The binder covers a patch of the UPF0102 protein EYP82_06260, from Aquificota, where a helical face meets strand and loop residues. This surface mixes hydrophobic side chains with lysines and acidic groups. The binder is a nanobody, and both chains are numbered sequentially, not by an antibody scheme.

Target sequence: MNKRKIGIQKENLAVNYLKNKGYKIIKQNFYTKYGEIDIIAKNKDTLVFIEVRSKSYNKFGTPEETINKTKQRKIINTAKIFLKNYNLDFEEIRFDVIAIFEENINHIENAFHLE

Starting nanobody: QVQLQESGGGLVQAGGSLRLTCALSERIASMPGLGWFRQPPGKEREFVASLFRSSFFIHYTDSVKGRFTISRDNAENTLYLQMNSLKTEDTAVYYCAAARRFRLEDPELYDYWGQGTQVTVSS

Predicted complex (target, then binder):
Amino acid sequence: MNKRKIGIQKENLAVNYLKNKGYKIIKQNFYTKYGEIDIIAKNKDTLVFIEVRSKSYNKFGTPEETINKTKQRKIINTAKIFLKNYNLDFEEIRFDVIAIFEENINHIENAFHLE
Amino acid sequence: QVQLQESGGGLVQAGGSLRLTCALSERIASMPGLGWFRQPPGKEREFVASLFRSSFFIHYTDSVKGRFTISRDNAENTLYLQMNSLKTEDTAVYYCAAARRFRLEDPELYDYWGQGTQVTVSS
Repeated sequence: MNKRKIGIQKENLAVNYLKNKGYKIIKQNFYTKYGEIDIIAKNKDTLVFIEVRSKSYNKFGTPEETINKTKQRKIINTAKIFLKNYNLDFEEIRFDVIAIFEENINHIENAFHLE
Repeated sequence: QVQLQESGGGLVQAGGSLRLTCALSERIASMPGLGWFRQPPGKEREFVASLFRSSFFIHYTDSVKGRFTISRDNAENTLYLQMNSLKTEDTAVYYCAAARRFRLEDPELYDYWGQGTQVTVSS
């Protein structure tokens, strides 16, 4: 199974996980010239921008769940474009990571914050 | 009740600058959606600028980009509009507006409004 097909499977796991937790999926695979966001979802009045990643190589210690500053900036800029083009009604925004290893899901809320 | 009060308007020559101030009666941090609107003589109220959560999202109408700057000061509980390179077309009553939610250009979606301050730009 190639990397693209594995990525689709993990994204589907993340979507199902989010739906089971009561999230409404707004958009998947939102691409811009500045970057991409894997899942955009709403949980009550919070609009959540979600990065889905694999952690299949972390064998010891805490899984690597941080997003480097360059990737954070790309996600933030992409979110700003989304907000200009989609007239959504919400109170808060949040940036999350869903890390998946074999079917174990680790959902990190507020993986990074706006400066 | 949230109260907003604009100040800093006045008469200015074209090319000049003004800084508008909007004082809020509640903590500005509790108002994530903030905006400036204006009503030119004989026209409907129109969007000028919006700001969501400090500096995360700032949006300007095209005619003011590069000349106007929206900002806020949490310690002073104040929203600002710095207006540079003013043109006669900028003549209007300026209003600040606030909401407890994300807002863009639609004035009907803002919940709280100031009384307005007049800006007159002479040639």

All structures and binding effects here are computed estimates, not measurements. Each round edits the nanobody's parent sequence, the best design so far, and edits are carried forward only where stated.

## Round 1

Q: Could F56M/R103V give the binder a tighter hold on the target?

A: No, the predicted hold is looser. In the parent, F56 in CDR2 lies against target I76, K80, L83, I93 and L114, while R103 in CDR3 forms a salt bridge with target D89. The variant gives up both ring and charge and cannot be placed reliably, so either loss may matter.

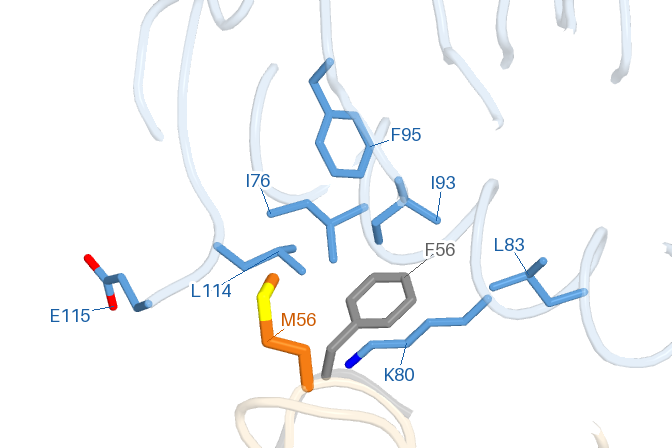
F56M on the parent's pose near target I76, K80, L83 and I93, with the old side chain gray, the new one orange and target residues blue. These views use one predicted model apiece and draw its polar contacts as dashes; the text follows the consensus of the predictions, so the two can differ.

## Round 2

Q: Is F56D/F57I expected to keep, gain or lose binding?

A: It is likely to lose a great deal, and its pose is uncertain. The parent's F57 rests on target K80, L83 and K84, beside F56. Removing both rings and bringing a carboxylate to a largely hydrophobic patch is probably costly.

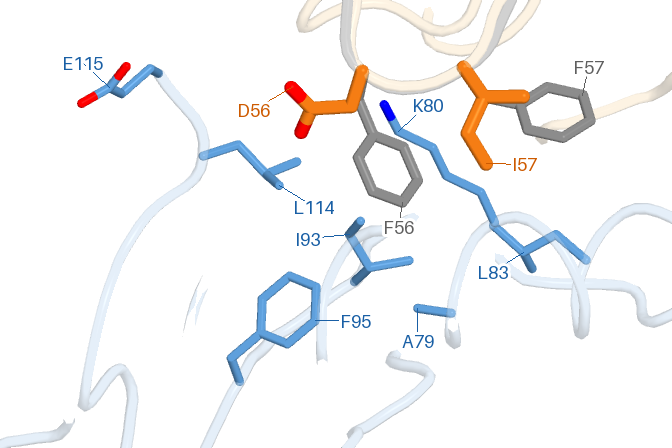
F56D/F57I on the parent's pose near target K80, L83, I93 and L114.

## Round 3

Q: True or false: G33T would outperform the parent sequence in binding.

A: True, it is predicted to do better and is carried forward. Neither residue at this CDR1 position touches the target consistently, so contacts do not explain the gain. Threonine may stiffen the loop.

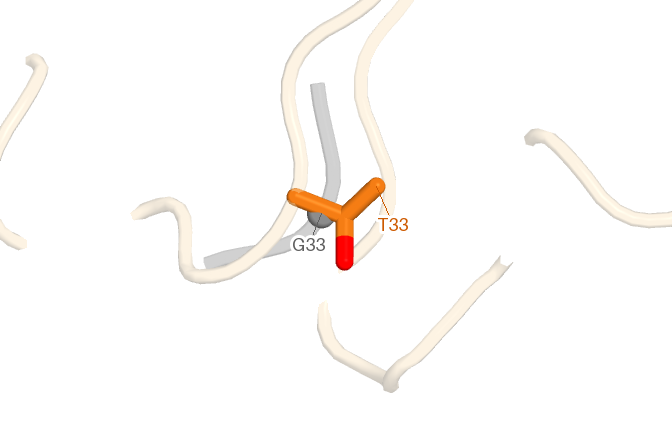
G33T, with no target residue close enough to draw.

## Round 4

Q: Could F52K/F56Y tighten the hold?

A: No, the predicted hold is far looser, with no dependable pose. In the parent, F52 in CDR2 sits against target F90 and I93. Lysine may be hard to bury there, though the hydroxyl added at binder position 56 could also contribute.

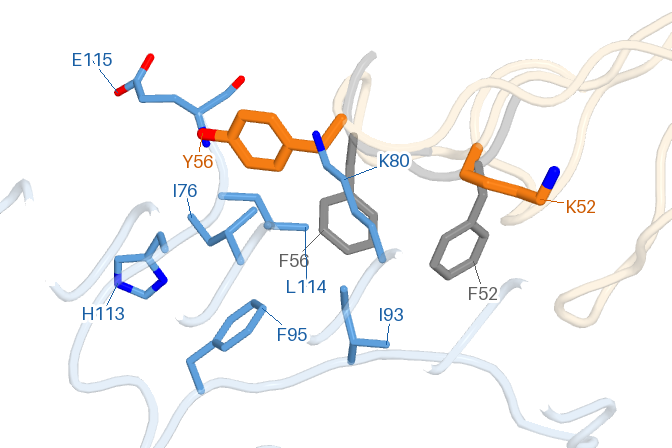
F52K/F56Y on the parent's pose near target I76, K80, I93 and L114.

## Round 5

Q: Should P32Y/R101F keep, gain or lose binding?

A: A large loss is expected, and the placement becomes unreliable. The parent's P32 only grazes target E91, but R101 in CDR3 forms salt bridges with target D45, D89 and E91. Phenylalanine cannot pair with these acids, and the bulky tyrosine may add trouble.

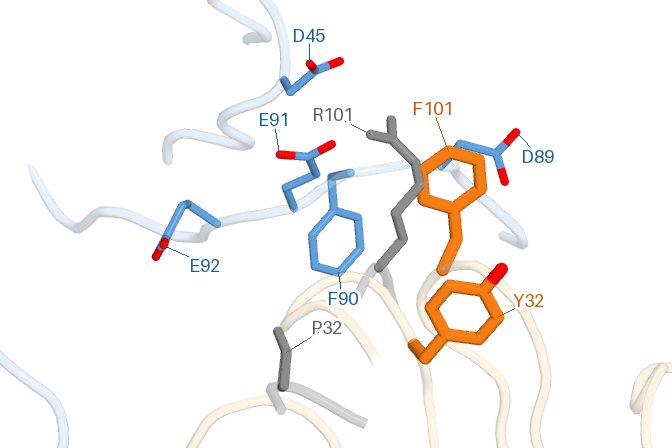
P32Y/R101F near target D45, D89, F90 and E91.

## Round 6

Q: True or false: F56S/L104M would bind better than the parent.

A: False, it is predicted to underperform. The pose shifts, and S56 merely brushes target L114 and E115. In CDR3, M104 packs against target L83 and K84, where leucine only skimmed L83, and E105 gains a salt bridge to target K84. These gains apparently fail to replace the broad contact of F56.

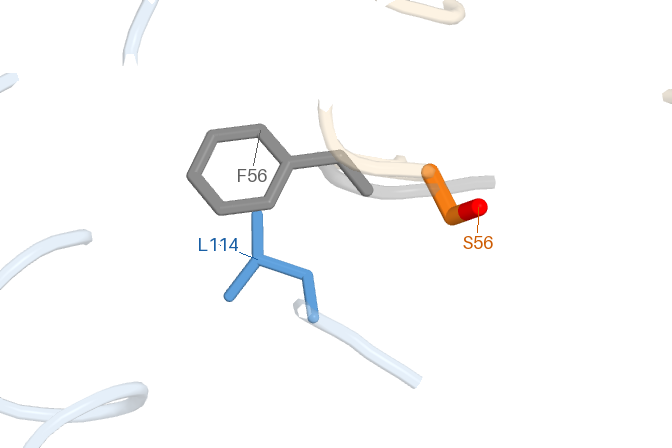
F56S near target L114, with the old binder laid onto the new pose.

## Round 7

Q: Could F52I/R101S give a firmer grip?

A: No, the predicted grip is much weaker, and no trustworthy pose emerges. Isoleucine lacks the ring that meets target F90 and I93, and serine lacks the reach and charge for the acidic cluster. Their effects cannot be separated.

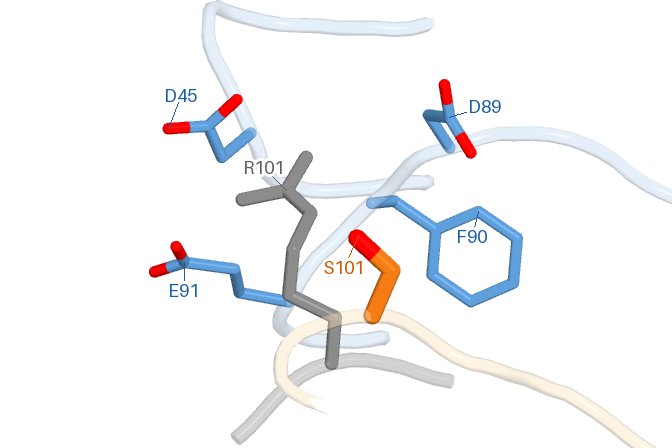
R101S near target D45, D89, F90 and E91.

## Round 8

Q: Is R101G expected to keep, gain or lose binding?

A: It is likely to lose binding. Glycine only grazes target F90 and E91, giving up the salt bridges and a hydrogen bond to the backbone of target D89. This single edit shows that the arginine helps in the model, even though it sits near the like-charged target K42.

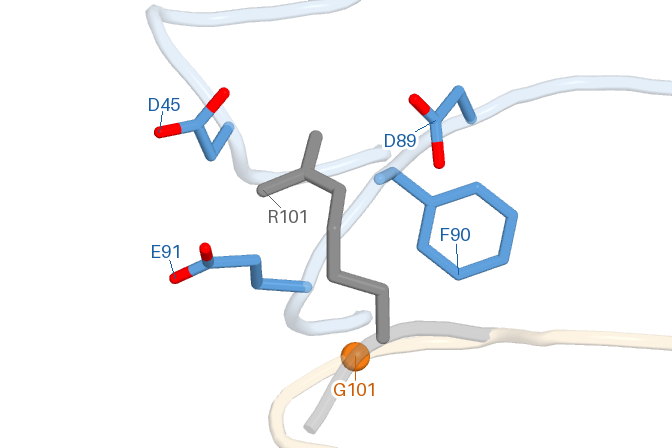
R101G near target D45, D89, F90 and E91.

## Round 9

Q: True or false: F102Y/R103I would outbind the parent.

A: False, it is predicted to fall far behind, with its pose in doubt. The parent's F102 in CDR3 nestles against target L83 and F90 and shares a backbone hydrogen bond with F90. The new hydroxyl may disturb that fit, while isoleucine cannot form R103's salt bridge to target D89.

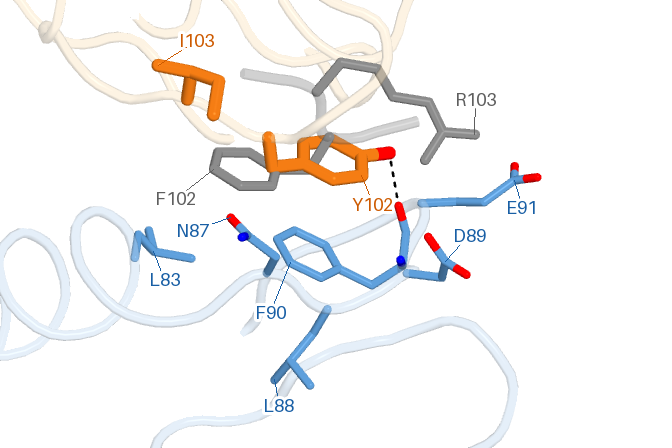
F102Y/R103I near target L83, D89 and F90.

## Round 10

Q: Could F52V/R53I strengthen the hold?

A: No, the predicted hold is far weaker, and the binder finds no clear placement. The parent's R53 in CDR2 pairs with target E92 and leans on L114. Isoleucine removes that charge, and valine probably covers target F90 and I93 less fully than F52 does.

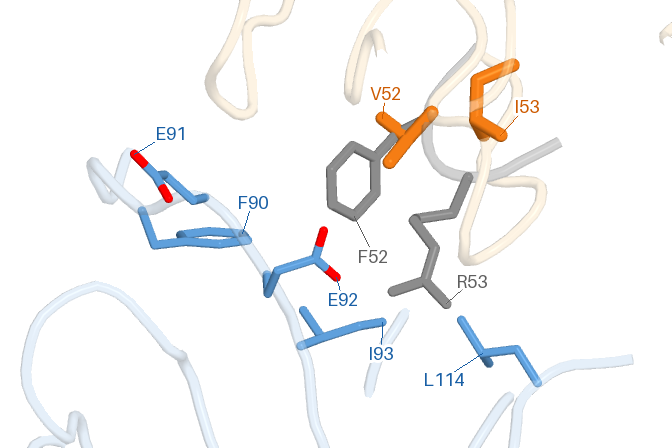
F52V/R53I on the parent's pose near target F90, E92, I93 and L114.

## Round 11

Q: Should S55L/F56L keep, gain or lose binding?

A: It is likely to keep about the same binding, so the parent stays. L56 retains only target L114, and F57 loses target L83. However, L55 reaches target K80, I93, F95 and L114, where serine had no lasting contact. A neighbouring hydrophobic residue seems able to take over much of F56's job.

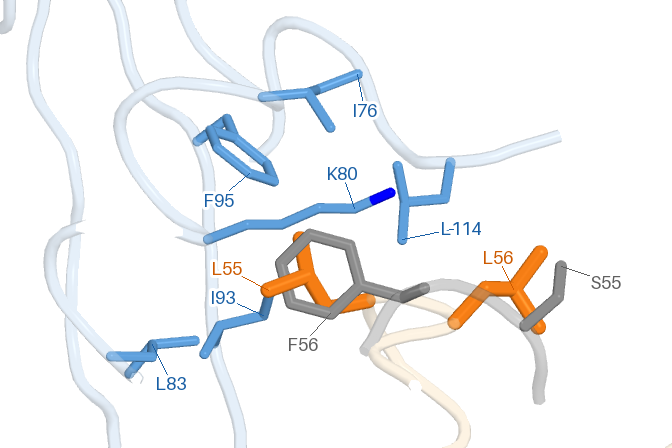
S55L/F56L near target K80, I93, F95 and L114.

## Round 12

Q: True or false: P32L/F57Y would beat the parent in binding.

A: False, it is predicted to do worse. L32 makes fuller contact with target E91 than proline does, but Y57 loses target L83 while keeping K80 and K84. The more polar ring may suit that leucine poorly, though neither edit is tested alone.

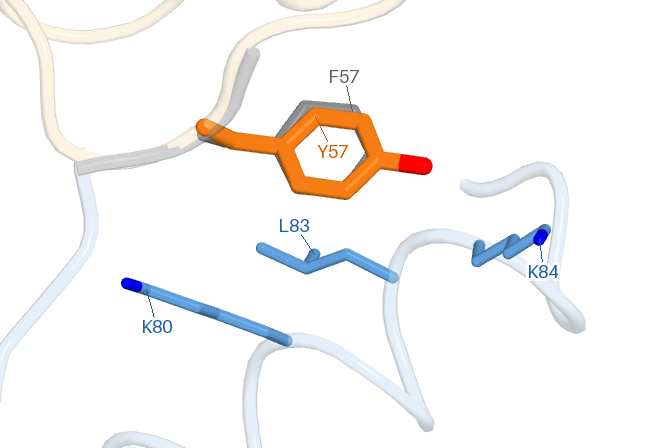
F57Y near target K80, L83 and K84.

## Round 13

Q: Could R100Q/F102Y hold the target more tightly?

A: No, a looser hold is predicted. Y102 keeps the phenylalanine's contacts and adds a hydrogen bond to the backbone of target L83, while Q100 in CDR3 skims target E91 as arginine does. Contacts do not explain the drop. Burying a hydroxyl or losing a positive charge near the acids may be responsible.

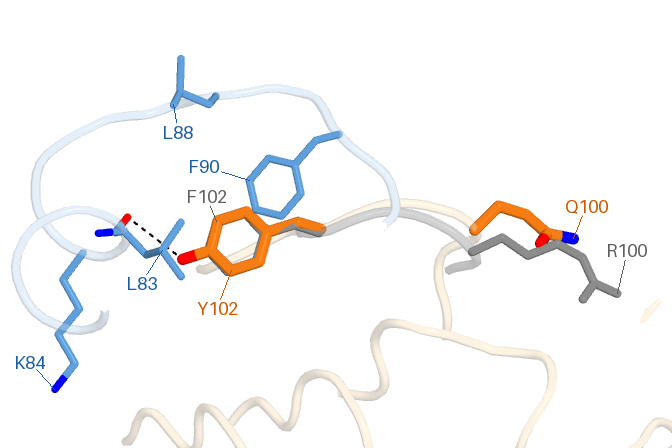
R100Q/F102Y near target L83, K84, L88 and F90.

## Round 14

Q: Is P32V/H59W expected to keep, gain or lose binding?

A: It is likely to gain, and both edits are carried forward. V32, like proline, only brushes target E91. In CDR2, W59 lies across target K80, L83 and K84, where histidine had no regular contact. F57 gains target I76, A79 and I93, while F56 lets go of target K80 and L83. The broad indole, well suited to leucine and the carbon stems of lysines, is the likelier cause.

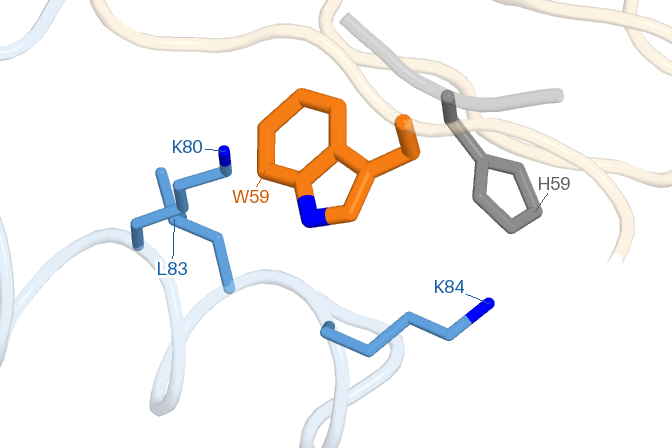
H59W near target K80, L83 and K84.

## Round 15

Q: True or false: R53G/W59H would outperform the parent in binding.

A: False, it is predicted to underperform. Glycine drops the salt bridge to target E92, and H59 keeps only target K84. The pose shifts, with F57 losing its recent gains and F56 returning to target K80 and L83. This fits a useful role for tryptophan, though the lost charge could also count.

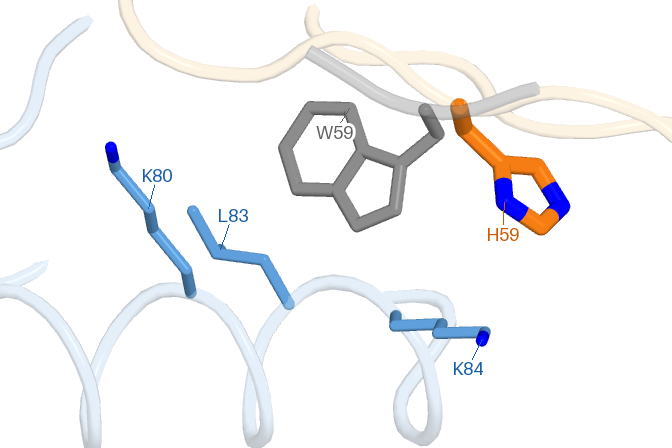
W59H near target K80, L83 and K84.

## Round 16

Q: Could V32S/R53K give a tighter hold?

A: Yes, a tighter hold is predicted, and both edits join the parent sequence. S32 forms a hydrogen bond to the backbone of target E91, which valine's side chain cannot do. K53 preserves the salt bridge with target E92 and also packs against it, while S54 now meets target L114. Either edit could supply the gain.

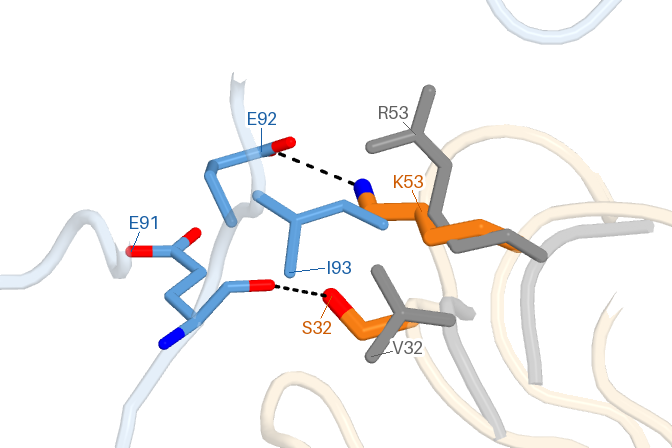
V32S/R53K near target E91, E92 and I93.

## Round 17

Q: Should R100L/R101K keep, gain or lose binding?

A: A large loss is expected. K101 still pairs with target D89 but loses the salt bridge to D45 and the hydrogen bond to D89's backbone, and F52 slips off target L83. Arginine's forked tip probably serves several partners better than lysine can. L100 still grazes target E91, but its missing charge may also matter.

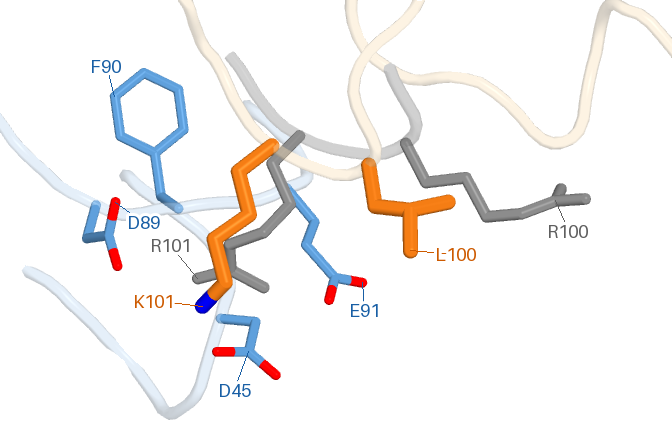
R100L/R101K near target D45, D89, F90 and E91.

## Round 18

Q: True or false: S55T/F56P would bind better than the parent.

A: False, weaker binding is predicted. T55 only skims target E115. P56 keeps target I76 and gains a backbone hydrogen bond to target K80, but binder positions 54 and 56 both lose target L114. Less hydrophobic coverage is a plausible reason.

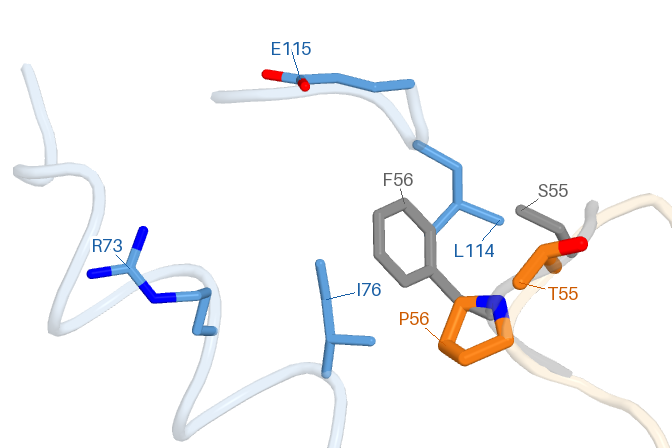
S55T/F56P near target R73, I76, L114 and E115.

## Round 19

Q: Could R100H/R101V improve the grip?

A: No, the predicted grip is far looser. V101 touches target F90 but forms no bonds to D45 or D89, and H100 only brushes target E91. F52 trades target L83 for E91, and F57 loses target A79. Leaving the acids without their arginine probably explains much of the loss.

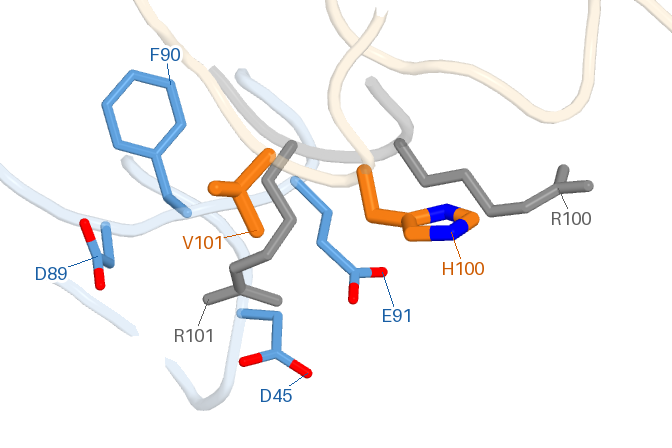
R100H/R101V near target D45, D89, F90 and E91.

## What the predictions favor

The best design comes from round 16 and differs from the start by P32S/G33T/R53K/H59W. It is predicted to bind far better than the start, with a confidently modelled interface.

Final nanobody: QVQLQESGGGLVQAGGSLRLTCALSERIASMSTLGWFRQPPGKEREFVASLFKSSFFIWYTDSVKGRFTISRDNAENTLYLQMNSLKTEDTAVYYCAAARRFRLEDPELYDYWGQGTQVTVSS

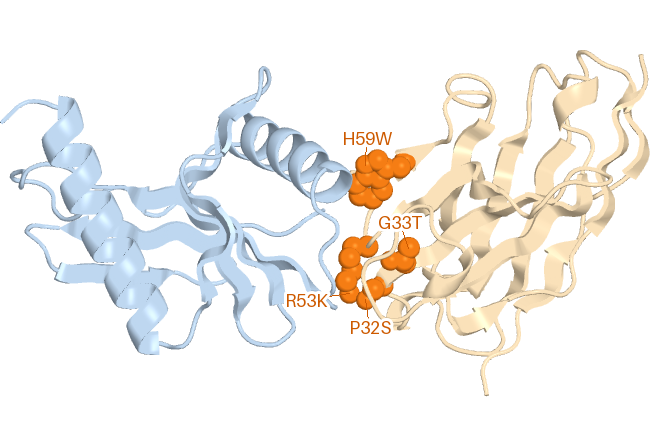
The whole final complex, with the target pale blue, the binder pale orange and side chains that differ from the start as orange spheres.

The predictions favor broad hydrophobic coverage of the target's helix and adjacent strand. Binder F57 and W59 cover the face around target K80 and L83, F52 and F102 meet target L83 and F90, and F56 covers target I76 and L114. Shrinking F56 is tolerated only in the variant that adds leucine at position 55.

At the target's acidic edge, they favor arginine at binder position 101 for D45 and D89, with R103 also pairing with D89 and K53 with E92. In CDR1, the favored residues are serine at 32, which bonds to the backbone of target E91, and threonine at 33, which has no steady contact.

They disfavor replacing R101 and putting charged or polar groups, even tyrosine, in place of the interface phenylalanines. Most of that evidence comes from paired edits, so it is less certain for any one position.